Antibody substitutions against a Flavobacterium PepSY domain-containing protein

A phenylalanine offers its ring from one of the target's strands, amid a site that also holds arginines, an aspartate and a small polar loop. The target is a PepSY domain-containing protein from Flavobacterium, and the binder is an antibody Fv. All structures and binding effects here are computed predictions, not laboratory measurements.

Target sequence: MIEPEKAVEIVKEYLDSNKITDVIVSERVRTQTIIIPHGAMKGKELTVHTVCYDYDHPYITSAVFITINAEDGTLLYGINSTRFFEFDE

Starting design: VH: QVQLVQSGAEVKKPGSSVKVSCKASGGTDDVAIYSWVRQAPGQGLEYLGYIFDDFDLTNYNEKFKGRVTITADKSTSTAYMELSSLRSEDTAVYYCARTGVDLVTFDIGHQVWGQGTMVTVSS VL: DVVMTQSPLSLPVTLGQPASISCRSSQSVLRSDGVNMLNWFQQRPGQSPRRLIYKGSNRASGVPDRFSGSGSGTDFTLKISRVEAEDVGVYYCMQDLRRPPTFGQGTKLEIK

Here is the predicted structure of the unmutated complex.
Amino acid sequence: MIEPEKAVEIVKEYLDSNKITDVIVSERVRTQTIIIPHGAMKGKELTVHTVCYDYDHPYITSAVFITINAEDGTLLYGINSTRFFEFDE
Amino acid sequence: QVQLVQSGAEVKKPGSSVKVSCKASGGTDDVAIYSWVRQAPGQGLEYLGYIFDDFDLTNYNEKFKGRVTITADKSTSTAYMELSSLRSEDTAVYYCARTGVDLVTFDIGHQVWGQGTMVTVSS
Amino acid sequence: DVVMTQSPLSLPVTLGQPASISCRSSQSVLRSDGVNMLNWFQQRPGQSPRRLIYKGSNRASGVPDRFSGSGSGTDFTLKISRVEAEDVGVYYCMQDLRRPPTFGQGTKLEIK
């Protein structure tokens, strides 16, 4: 099990490597056991960490939620205001 | 079936602070966004800010930055708005609104409003 | 801030007749993915606001289908196909694309 703080670091690294800037990443993490709704692990019951980021500027009101496998730190899927999305590997 | 109940009316002097509470009941497994909006007597609606209660992620209208603080206590399902350095023009009804989002199904939940809290600032 | 301008500000209507309220934004509220971040609210006398329409044209749950939202970019319309007595109140448009979210001045709907 990775700690919630590690999940925040993983998301910050993801944002850096994808050149996503001008965002504030939540330091509080939501941890829960869910049935995965999307992606390669769909239908499996996993404990996940969810990390949120939002834009740090006055022009966009949209948050993004990144879901991480709490066991190994794998990025599972994301949710923006309109759809699920997956991560390129 | 979520309901929001706000704290009671307040009468305040200029320069003081007010803290309004907003308690949610009736179901709550989703991420909640608590927004605060005010309405001066006979006037329209003015946005103050919001908080994502699970993430403690806030955003404030710059007009009120430095005077407004929005917090949430997930264990009691209660959001708070504190406005400091009160002025007579802060006299208004203060509303909270809650919007839920289900992160598993990605269903946008219903938006529910509290009953409003009258804050009167007079000397 | 994005300025939201409503027209008319006062709207007397005969029961059973249609009503139309216009909302114009000073900047486009069309998000990059094609979604209009425009909401309509109803505030009945002595009550809290209630969201009727979100994302331009989606009716919130429990809102009668006589309410509809249309428009894009900077120009939006709320329509009530047949006004009922319970529709009396003030209607606000609100954009939530750009911070801070901002409301129109309101349109007071009254029965003649």

H: and L: mark the antibody's heavy and light chains, and target residues, such as that phenylalanine, F65, have no prefix. Numbering is sequential along each chain. Each round is compared with the baseline, the best design so far.

1. In CDR-H3, what does adding a hydroxyl through H:F106Y do? Prediction: predicted affinity is about the same. Phenylalanine lies along the target stretch from I79 to F84. Tyrosine keeps I79, N80 and S81 and trades the rest for F65, perhaps an even exchange. The baseline stays.

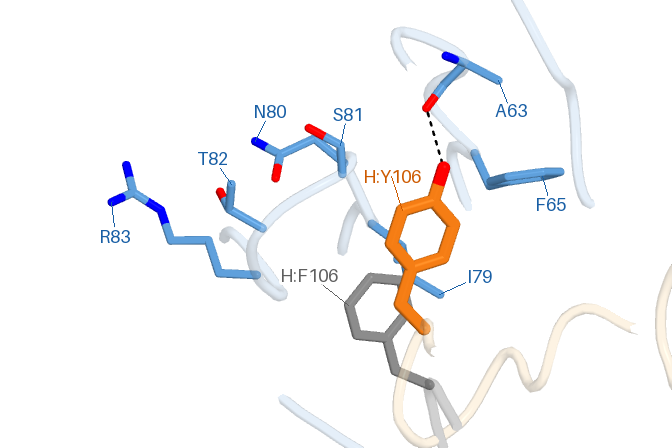
H:F106Y near F65, I79 and S81, with the old side chain gray, the new one orange and target residues blue. Throughout, dashed lines are the polar contacts of just the one model drawn; some don't hold up in repeat predictions, and the text doesn't count them.

2. What if H:F106M replaces that ring with a flexible chain? Prediction: predicted binding is essentially unchanged, and the baseline stands. Methionine retains only I79, suggesting that the ring's broader contact contributes little net benefit.

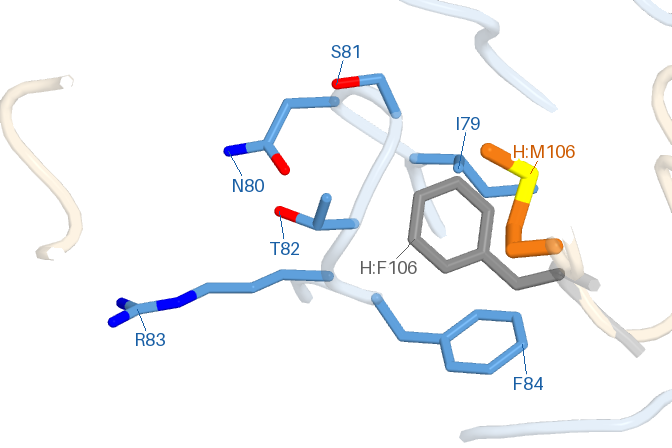
H:F106M beside target residues I79 to F84.

3. How does removing a charge from CDR-L3 with L:D96L fare? Prediction: predicted affinity holds steady. Aspartate only grazes T61, and leucine only grazes I60, so this position probably lies too near the edge for the difference to matter. Aspartate stays.

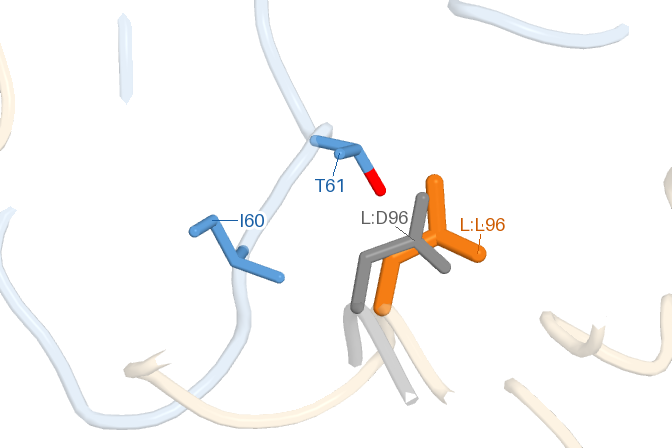
L:D96L with target residues I60 and T61.

4. What follows from a smaller, polar ring, H:F106H? Prediction: there is little change in predicted binding. Histidine keeps I79, R83 and F84 but leaves N80, S81 and T82, while H:D56 gains a salt bridge to R28. These shifts may offset one another, and the substitution is not kept.

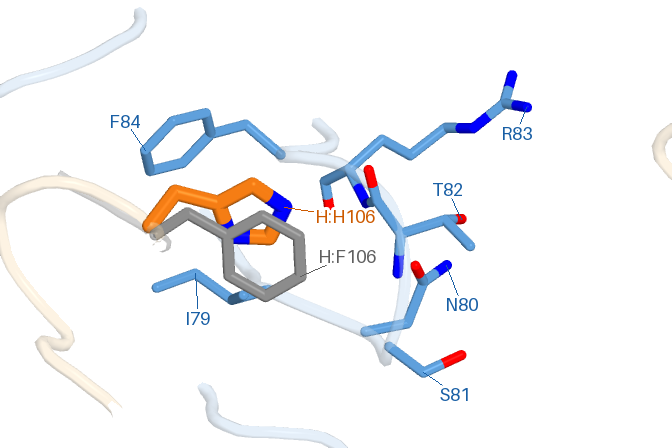
H:F106H with target residues including I79, R83 and F84.

5. What happens when H:D30G in CDR-H1 accompanies H:F106Y? Prediction: the pair leaves predicted affinity about level. Glycine, like the aspartate before it, only brushes R30, and tyrosine now retains just I79 from phenylalanine's contacts. Both positions appear tolerant, and neither substitution carries forward.

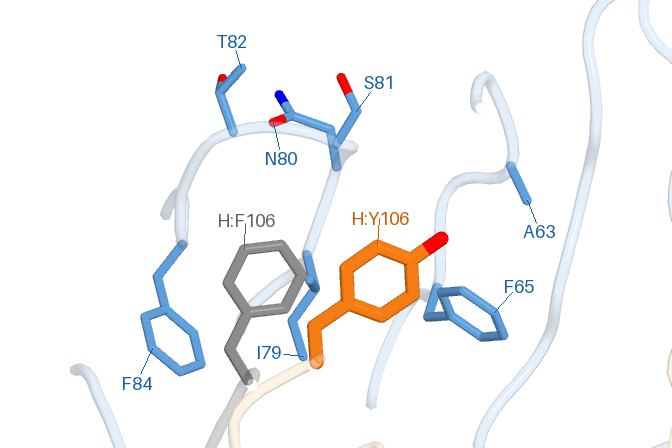
H:F106Y with target residues including A63, F65 and I79.

6. In CDR-L3, what comes of exchanging arginine for uncharged methionine, L:R99M? Prediction: predicted binding stays comparable. Arginine forms a salt bridge with D54, hydrogen-bonds to the backbones of Y55 and H57, and rests against P58 and I60. Methionine preserves only the contact with P58, including an existing backbone-to-backbone hydrogen bond, and L:R31 loses its bond to S81. The contacts do not explain why these losses are tolerated. Arginine remains.

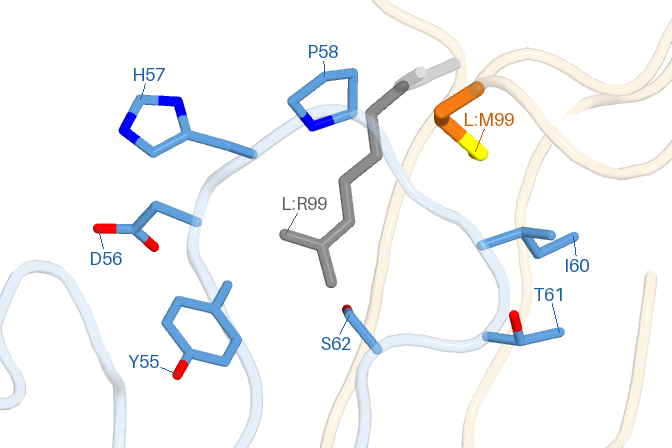
L:R99M with target residues including Y55, H57, P58 and I60.

7. How does a larger side chain in CDR-H3, H:V104Y, affect things? Prediction: predicted affinity hardly moves. Valine meets I34 and P37, whereas tyrosine meets I34 and hydrogen-bonds to Q32. The polar bond may compensate for the lost hydrophobic contact. The baseline keeps valine.

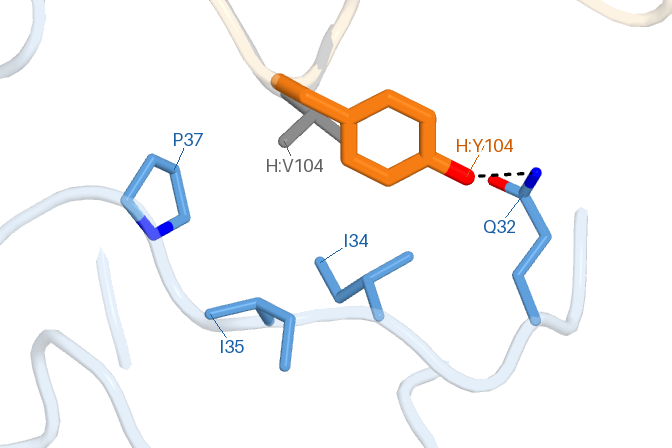
H:V104Y with target residues Q32, I34, I35 and P37.

8. Turning to CDR-H2, what does H:F52N do? Prediction: predicted binding is much as before. Phenylalanine leans against A63 and F65, while the smaller asparagine scarcely reaches C52 and F65. New contacts from H:F55 to R28 and from H:L57 to Y53 may make up the difference. The baseline is unchanged.

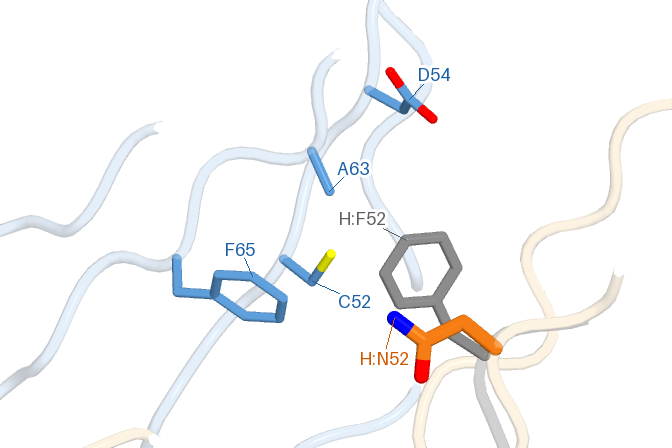
H:F52N with target residues C52, D54, A63 and F65.

9. What about proline in the same loop, H:F55P? Prediction: predicted affinity falls, so phenylalanine stays. Its ring nestles among S26, R30, T50, C52 and F65. The variant cannot be placed reliably, leaving its contacts unknown, but proline plausibly fills less of this space and may also constrain the loop.

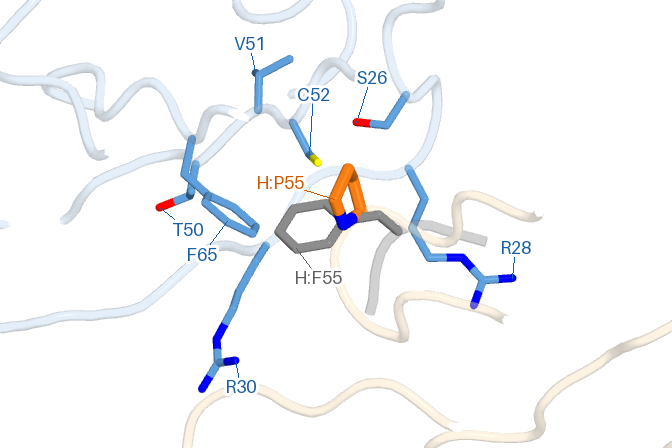
H:F55P laid onto the earlier design's pose, with target residues including S26, C52 and F65.

10. And if that position takes a flexible, polar side chain, H:F55Q? Prediction: predicted binding is far weaker, and the substitution is dropped. Again the modelled placement is uncertain. Since glutamine lacks proline's backbone constraint, losing the large hydrophobic ring is the likelier common cause.

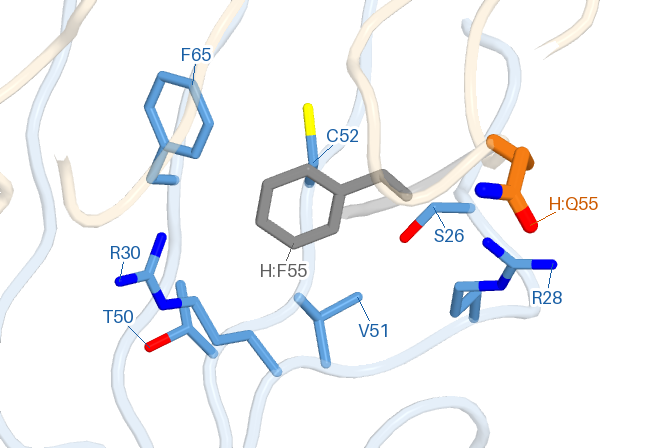
H:F55Q laid onto the earlier design's pose, with target residues including R30, T50 and F65.

11. Back in CDR-H3, what does H:I108W bring? Prediction: predicted affinity rises, and this becomes the baseline. Isoleucine has no consistent target contact, tryptophan merely skims T61, and H:V104 loses P37. These contacts do not account for the gain, though the bulky ring might influence the loop's shape.

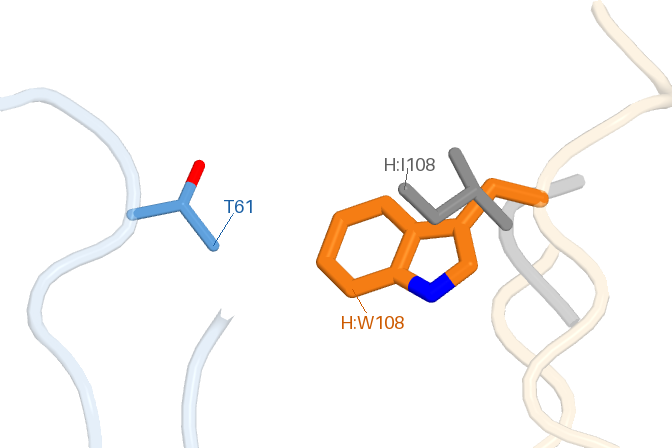
H:I108W with target residue T61.

12. How does H:F106N fare together with L:R31D in CDR-L1? Prediction: predicted binding is stronger, and both join the baseline. Phenylalanine, by now touching I79, S81 and T82, gives way to an asparagine that contacts I79 and F84 and hydrogen-bonds to the N80 backbone. Aspartate keeps arginine's contact with T82 and adds a hydrogen bond to it. Elsewhere, H:L103 gains T50 and a backbone hydrogen bond to Y77, and H:V104 gains I34, while L:L97 loses Y59 and I60, and L:R99 loses a bond to the Y59 backbone. Short polar groups may suit this polar stretch, but neither substitution can be credited alone.

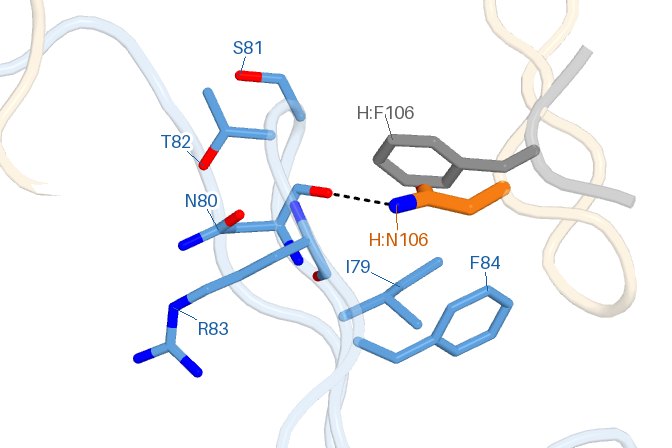
H:F106N with target residues including I79, N80 and F84.

13. What happens with a branched side chain in CDR-H2, H:F52I? Prediction: predicted affinity rises, so the baseline takes isoleucine. It keeps phenylalanine's contact with F65 but gives up A63, while H:W108 gains N80 and H:L103 loses I79. A smaller side chain that remains hydrophobic may let its neighbors settle while holding F65. Asparagine hardly reaches that ring in round 8, although on a different baseline.

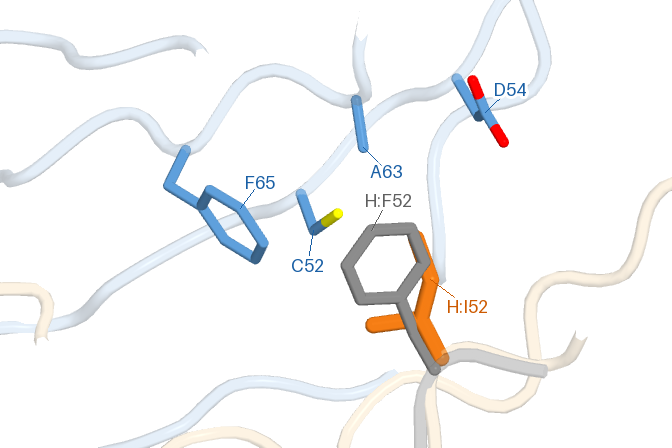
H:F52I with target residues C52, D54, A63 and F65.

14. What results from combining H:L57H in CDR-H2 with L:D31Y? Prediction: predicted affinity falls sharply, and neither is kept. Leucine lies against S26, C52 and Y53, whereas histidine contacts and hydrogen-bonds to D54. Tyrosine loses aspartate's bond to T82 and only brushes that residue and I60. H:F55 also loses S26 and R28, although other binder residues gain contacts with R30, I79 and T82. Disturbed CDR-H2 packing, the lost hydrogen bond or both could be responsible.

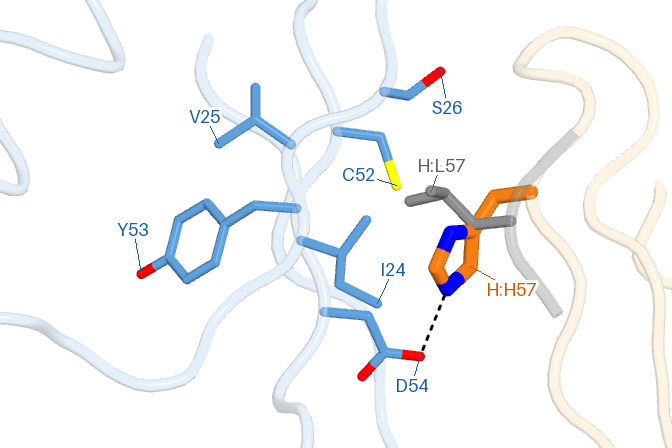
H:L57H with target residues including S26, C52, Y53 and D54.

15. What does reversing a CDR-H1 charge with H:D30K do? Prediction: predicted binding is about unchanged, and aspartate stays. A backbone hydrogen bond to R30 gives way to a glancing contact, and L:R99 loses I60. With glycine also tolerated in round 5, side-chain charge here seems to matter little.

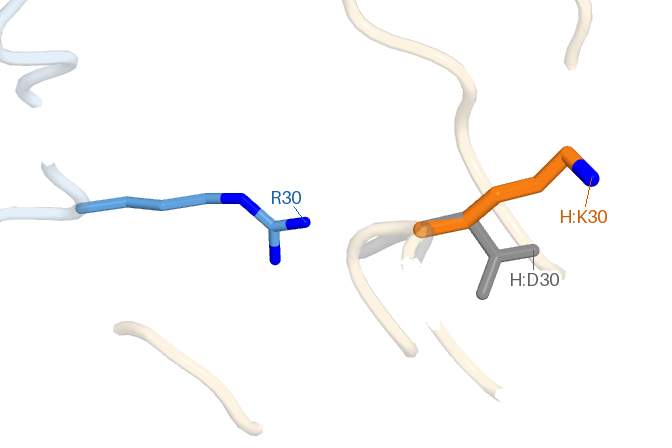
H:D30K with target residue R30.

The best design overall comes from round 13 and carries H:F52I, H:F106N, H:I108W and L:R31D. Its predicted binding is far stronger than that of the start, and its interface is modelled with confidence.

Final design: VH: QVQLVQSGAEVKKPGSSVKVSCKASGGTDDVAIYSWVRQAPGQGLEYLGYIIDDFDLTNYNEKFKGRVTITADKSTSTAYMELSSLRSEDTAVYYCARTGVDLVTNDWGHQVWGQGTMVTVSS VL: DVVMTQSPLSLPVTLGQPASISCRSSQSVLDSDGVNMLNWFQQRPGQSPRRLIYKGSNRASGVPDRFSGSGSGTDFTLKISRVEAEDVGVYYCMQDLRRPPTFGQGTKLEIK

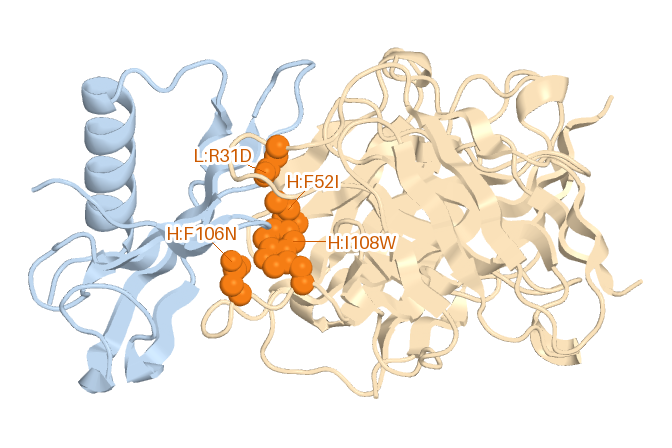
The whole final complex, with the target pale blue, the binder pale orange and side chains that differ from the start as orange spheres.

So what does this target want? The predictions favor a hydrophobic center, with the ring of H:F55 among T50, C52 and F65, supported by aliphatic H:I52, H:L57 and H:L103. They also favor a bulky aromatic, H:W108, which reaches F65, N80 and S81 in the final model.

Around that center, they favor short polar side chains, supported only as a pair: H:N106 bonds to the backbones of N80 and R83, and L:D31 to T82. The final model also matches target arginines with acids, placing H:D29 and H:D54 at R30, H:D56 at R28 and L:D33 at R83, though no round varies these. Positions H:30, H:104, L:96 and L:99 tolerate the replacements tried. Above all, the predictions favor avoiding proline or glutamine at H:55, and the combination of histidine at H:57 with tyrosine at L:31.